The target here is the PqqD family protein of the HPr-rel-A system, from Actinomycetes.

Target sequence: MTLRPRAQVTMTRADDGMVVLDERTGRYWQLNHSAAYMLERLVDGDTVDQVAEHVAASAGVDTADVRSDVDAFIGRLRHAGLIAE
Starting binder: MRRPGVYVFKREEDAERKRRELKSQGISSVLFRIRRNGRTVWIVIALLPNPDDDFFEYLGEYELES

Predicted complex (target, then binder):
Amino acid sequence: MTLRPRAQVTMTRADDGMVVLDERTGRYWQLNHSAAYMLERLVDGDTVDQVAEHVAASAGVDTADVRSDVDAFIGRLRHAGLIAE
Amino acid sequence: MRRPGVYVFKREEDAERKRRELKSQGISSVLFRIRRNGRTVWIVIALLPNPDDDFFEYLGEYELES
């Protein structure tokens, strides 16, 4: 499943991370470097498993633990209303 | 110091000057260009240097004119 931001949602990278703005509500969030990477990869079409593998390798941790974090991250994005169903 | 915020400008050059000022203070920022009420506004949002959440932190909301 390809992750798609809602039409009113804009993402802009900064050196230290990313800011996501929902233009409909005026709400904005800061994503750290890892979250920004995960979001960009998922929007570009990578699978959760692919993202989890790459992040785990970078951080030197177990892929299964990262997979859980990626799933939770997606859930948080959905709960915040930032991604399309 | 925890005063990252949102700055709204009617002109792009003013927003860019704010971004340079923030950068000179070691504060990263982003720029959004949006349309409101038939006008274009530029919104500069300053990032927190040490966000509390590991991945995803709600920073707030800017005021929309009704």

Everything said below about structure and binding comes from computational prediction, and none of it has been measured in a lab.

The first design carried the mutation E57G, in a binder loop, and it was predicted to bind better than the starting binder. E57 had paired backbone to backbone with the target's Q30. G57 did not, and only came near the target's N32 and A35. The whole pose shifted: binder residue P4 now packed on Y28, F56 reached D69, and G60 took up backbone pairing with Q30, while D53 lost its salt bridge to R76 and both D54 and F55 lost their bonds to N32. Glycine has no side chain and a freer backbone, which may have let the loop settle differently, though the contacts alone don't prove it. E57G was kept, making this the running best.

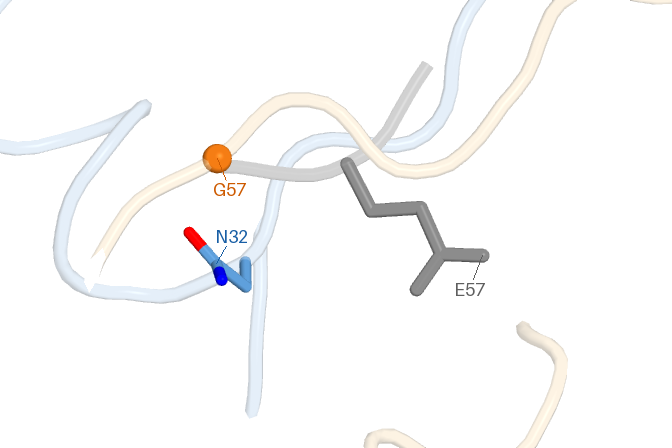
E57G, with the old side chain in gray, the new one in orange and the target's N32 in blue; the old binder is laid onto the new pose. These views use one predicted model apiece and draw its polar contacts as dashes; the text counts only contacts that most of the models share.

Next came F32Y/L59D, made on that running best, and the pair was predicted to diminish binding. In strand 2, Y32 kept all of F32's packing on the target's T10, T12, V19 and L21, and added side-chain hydrogen bonds to T12 and to the backbone of V19. In strand 4, L59 had packed on Q30 and N32 and paired its backbone with Q30. D59 gave that up for a salt bridge with R27 and packing on W29. Swapping a greasy side chain for a charged one may be what cost the design, but the two mutations were never separated. Neither was kept.

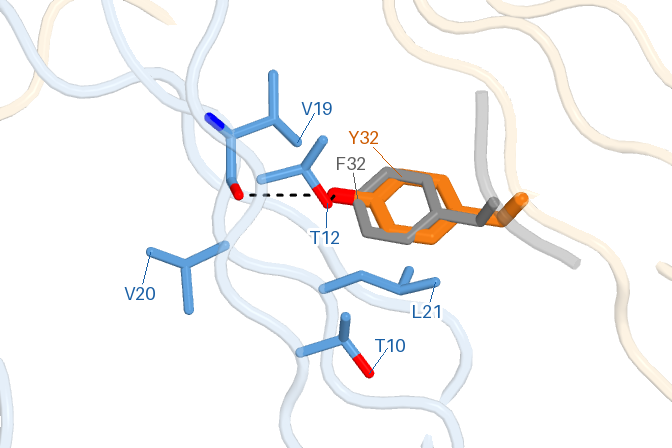
F32Y, with the target's T10, T12, V19, V20 and L21.

E63R, near the end of strand 4, was expected to hurt binding. In the running best, E63 formed a salt bridge with the target's R27. R63 had no lasting contact with the target, and the pose moved, costing F56 its packing on D69 and E61 its packing on W29. The likely reason is charge: an arginine facing an arginine repels where a glutamate attracts. E63 stayed.

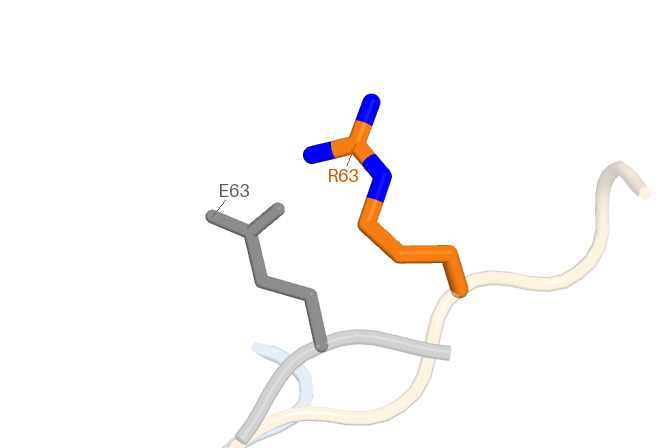
E63R, with the old binder laid onto the new pose; no target residue is close enough to be drawn.

The L47H/D54V design, with both changes in binder loops, was predicted to bind far worse. L47 had packed on the target's A14, G17, V19 and Q30, and H47 held on only to A14 and Q30. At position 54, neither the old aspartate nor the new valine did more than graze the target. The pose shifted too, and S28 lost its hydrogen bond to D16. Histidine is more polar than leucine and probably suits V19 less well, but with two mutations together the blame can't be assigned. The running best was unchanged.

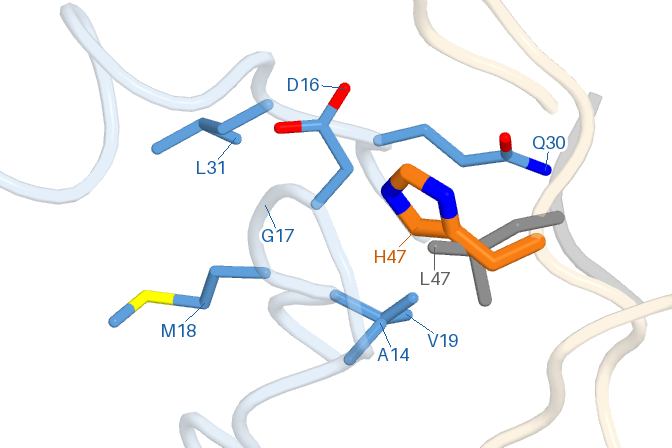
L47H, with the target's A14, D16, G17, M18, V19, Q30 and L31.

With F56Y, in the loop just before strand 4, binding was predicted to get worse. F56 had packed on the target's D69. Y56 lost that and merely came close to Q30, L31 and R76, while the shifted pose also dropped P4's packing on Y28 and G60's backbone pairing with Q30. Tyrosine is close to phenylalanine in shape but carries a polar hydroxyl, which may be unwelcome here. F56 was retained.

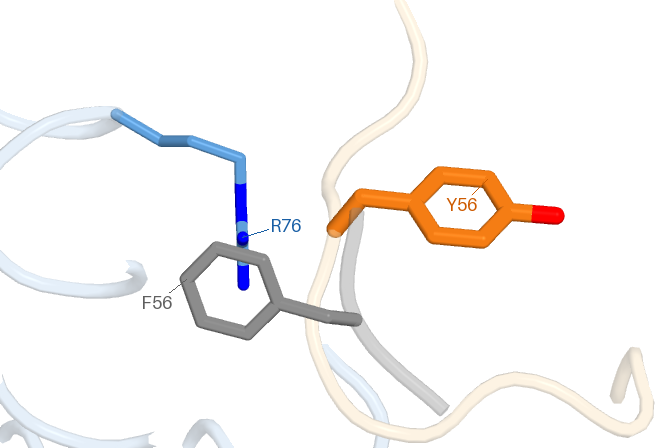
F56Y, with the target's R76; the old binder is laid onto the new pose.

I43R/L47F/L64V changed one residue in strand 3 and two in loops, and it was predicted to diminish binding greatly. In the running best, I43 made no lasting contact, L47 packed on the target's A14, G17, V19 and Q30, and L64 packed on L21, G26 and Y28 while pairing its backbone with G26. The model of the new design was too uncertain to read any contacts from, so it can't say which of the three did the damage. All three were dropped.

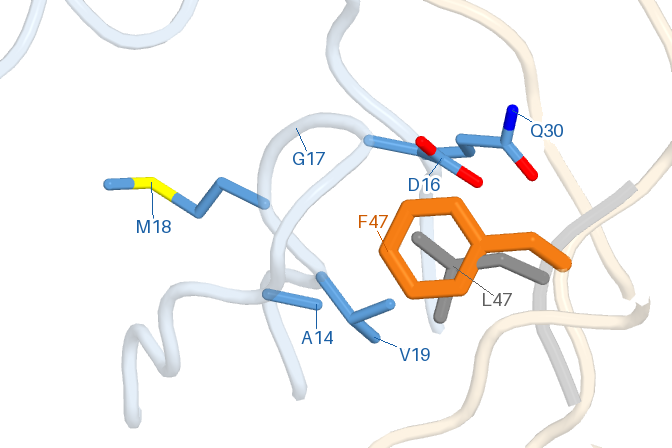
L47F, with the target's A14, D16, G17, M18, V19 and Q30.

F32I/L64G was expected to hurt as well. I32 still packed on the target's T10, T12 and L21 but lost V19. G64 lost everything L64 had offered: the packing on L21, G26 and Y28 and the backbone pairing with G26. A glycine has no side chain to pack with, so losing that patch is a reasonable suspect, though F32I may have contributed. The running best kept both original residues.

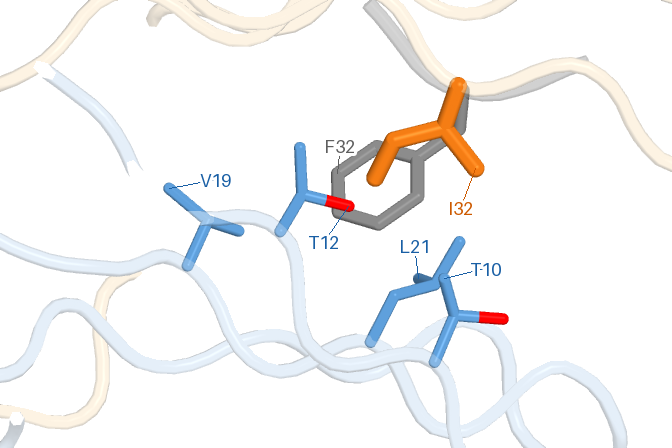
F32I, with the target's T10, T12, V19 and L21.

V30I/I45L made two small swaps between greasy residues on neighboring strands, and the design was predicted to bind far worse. I30 packed on the target's T12, A14 and V19 just as V30 had. L45 kept Y28 but lost V19, and nearby L47 let go of A14 and G17. Those losses point the right way, yet they look too modest to explain so large a drop. V30 and I45 remained in place.

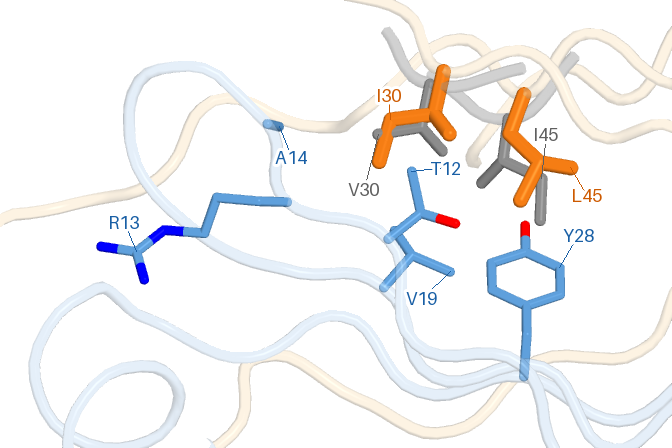
V30I and I45L, with the target's T12, R13, A14, V19 and Y28.

L47I/F55I, both in loops, was predicted to bind worse. I47 kept its packing on the target's A14 and G17 but lost V19 and Q30. F55 had packed on V55, A59, V61 and V66, and I55 kept only the backbone hydrogen bond to S34. Isoleucine is smaller than phenylalanine, which may be why that packing went, but the effects of the two mutations can't be told apart. Neither was adopted.

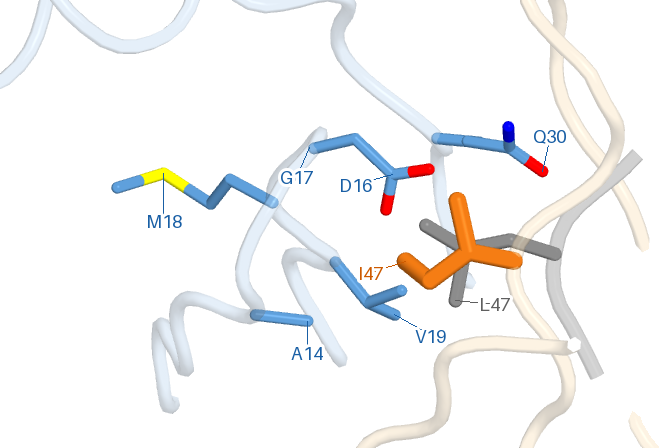
L47I, with the target's A14, D16, G17, M18, V19 and Q30.

The design L47Q/F56Y/E63R was also expected to hurt binding. Q47 held on to the target's A14 and Q30 but lost G17 and V19. Y56 this time packed on F73 and R76 and hydrogen-bonded to R76, at the price of D69. R63 again lost the salt bridge with R27. F56Y and E63R had each been predicted to weaken binding alone, so this result agrees with them, while the share due to L47Q is unknown. The running best stood.

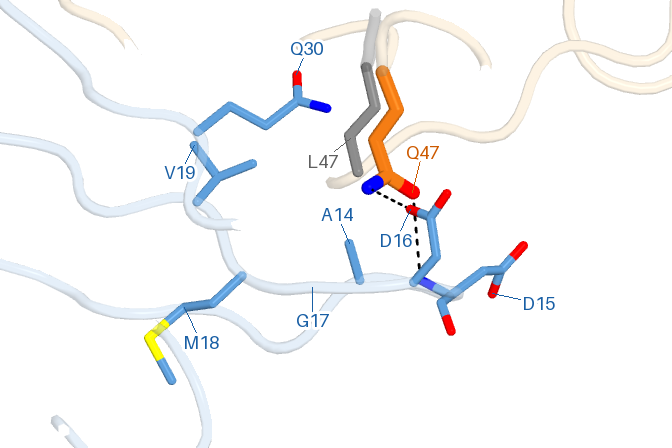
L47Q, with the target's A14, D15, D16, G17, M18, V19 and Q30.

F56I/L59M changed the loop and the start of strand 4, and it was predicted to boost binding. Where F56 had packed only on the target's D69, I56 packed on M38, V55, V66 and D69, and its backbone hydrogen-bonded to R76. L59 had sat on Q30 and N32, and M59 packed on W29, L31, F73, R76 and L77. The salt bridge between E63 and R27 was lost along the way. Two greasy side chains meeting a largely greasy surface is a plausible reason, though the credit can't be split. Both mutations were carried forward in the new running best.

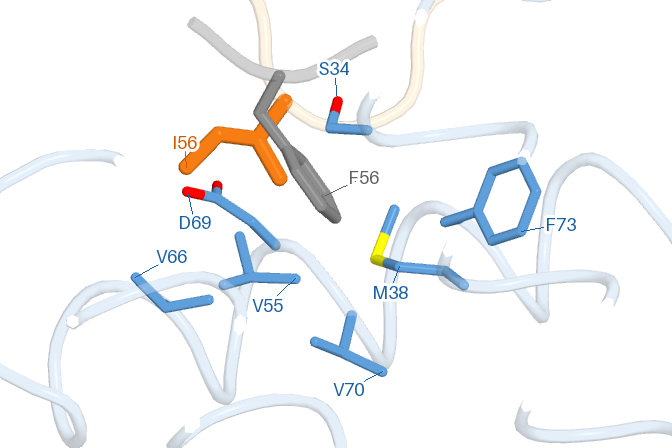
F56I, with the target's S34, M38, V55, V66, D69, V70 and F73.

W42F/N50A was predicted to leave binding about the same. Position 42, in strand 3, had no lasting contact with the target before or after. In its loop, N50 had used its side chain to hydrogen-bond to the backbone of D16, and A50 merely came near Q30. That bond apparently counted for little in this context, unless W42F offset its loss. Without a gain, the running best kept W42 and N50.

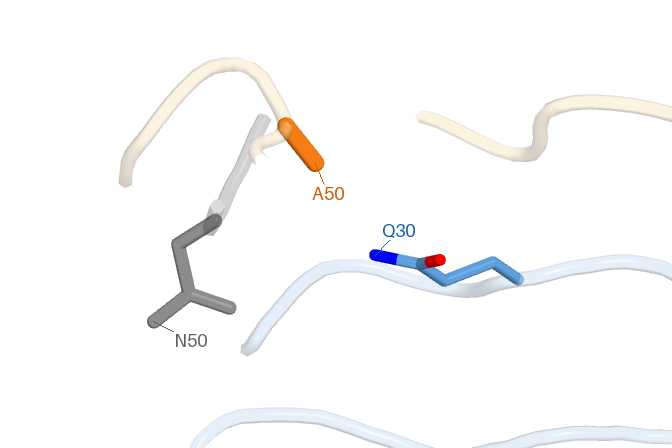
N50A, with the target's Q30; the old binder is laid onto the new pose.

G60L/E61W, side by side in strand 4, was predicted to bind worse. L60 preserved the backbone pairing with the target's Q30. E61 had packed on W29 and made a salt bridge with R27, and W61 packed on both but could not replace the charge. Losing that charge pair is the clearest change, though G60L may also have played a part. G60 and E61 stayed.

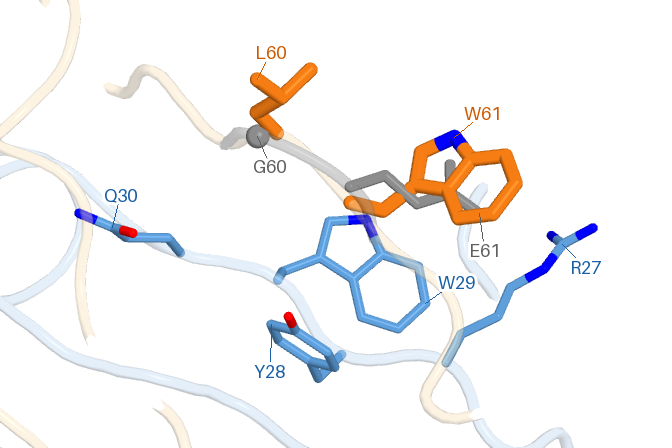
G60L and E61W, with the target's R27, Y28, W29 and Q30.

S29N/L48P/F55P, one change in strand 2 and two in loops, was expected to help. S29 had only grazed the target's A14, and N29 made no lasting contact. P48 kept the backbone hydrogen bond to Q30 and added packing on it. P55 kept its backbone bond to N32 but gave up F55's bond to S34 and packing on R76. Nearby, N50 gained packing on Q30 and a side-chain hydrogen bond to the backbone of L31. Proline is rigid and may hold the loops in a good shape, but that is a guess, and the three were not tested separately. All three joined the running best.

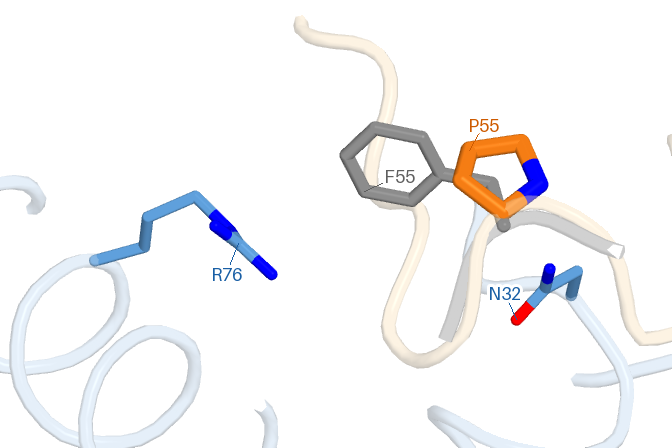
F55P, with the target's N32 and R76.

Y7F/D52E was predicted to make essentially no difference. Residue 7, in strand 1, touched nothing lasting on the target either way. D52, in a loop, hydrogen-bonded to N32 through its backbone, and E52 did the same, which fits the flat result. The running best was left as it was.

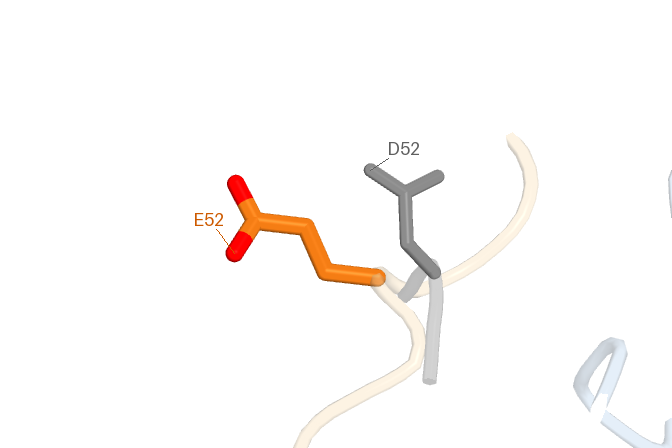
D52E; no target residue is close enough to be drawn.

G57E put the starting binder's glutamate back into the loop, and the design was predicted to bind far worse. G57's backbone had bonded to the target's S34 and R76. E57 paired with Q30 instead, and the pose shifted. D54 gained a salt bridge with R76 and I56 packed on W29, but N50 lost its bond to the backbone of L31 and L47 its packing on Q30. As the new contacts don't look poor, the likelier problem is that a bulky, charged side chain disturbs a loop that had settled around glycine. G57 was kept.

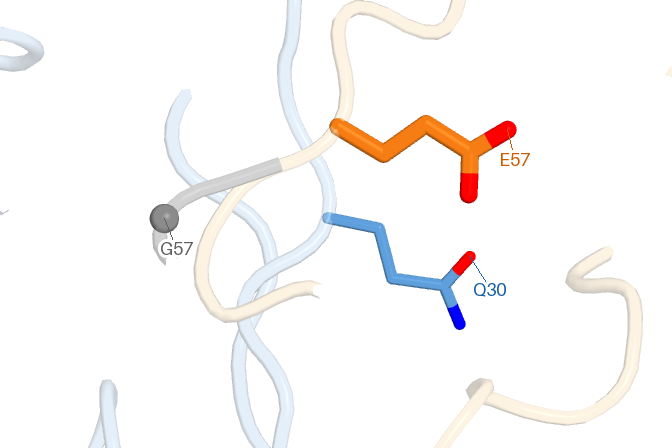
G57E, with the target's Q30; the old binder is laid onto the new pose.

The overall best is therefore the design with S29N/L48P/F55P added to E57G and F56I/L59M, and it is predicted to bind far better than the starting binder.

Final binder: MRRPGVYVFKREEDAERKRRELKSQGISNVLFRIRRNGRTVWIVIALPPNPDDDPIGYMGEYELES

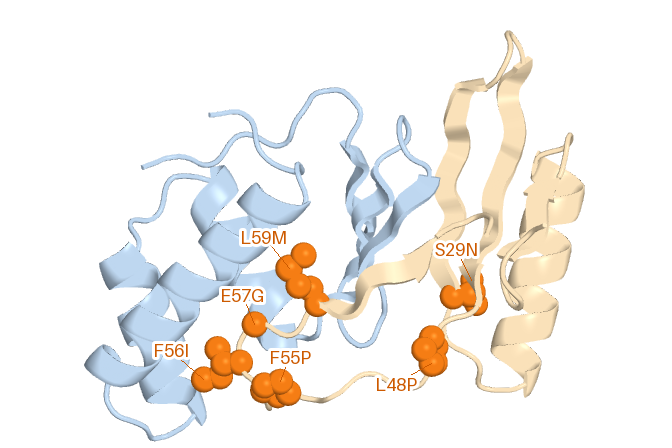
The whole final complex, with the target in pale blue, the binder in pale orange and the side chains that differ from the start as orange spheres.

What does this target want from a binder? The predictions favor greasy, non-aromatic side chains at 56 and 59: isoleucine by the target's M38, V55 and D69, and methionine across W29, L31, F73, R76 and L77. Tyrosine at 56 lost out alone and in combination, and aspartate at 59 fared badly alongside F32Y. Position 57 has the firmest lesson, since glycine beat glutamate in two different backgrounds.

On the other side of the interface, it looks safest to keep V30, F32, I45, L47 and L64, which pack around the target's T10, T12, V19, L21 and Y28. Every design that changed them was predicted to be worse, but always with other mutations present, so none is proven essential. Keep a negative charge at 61 to face R27. Arginine at 63 is best avoided, although E63's own salt bridge was absent after F56I/L59M. Prolines at 48 and 55 look favorable as part of their trio. Positions 7, 42 and 52 seem tolerant, while N50 was dispensable only before it gained its bond to L31, so it deserves a fresh test.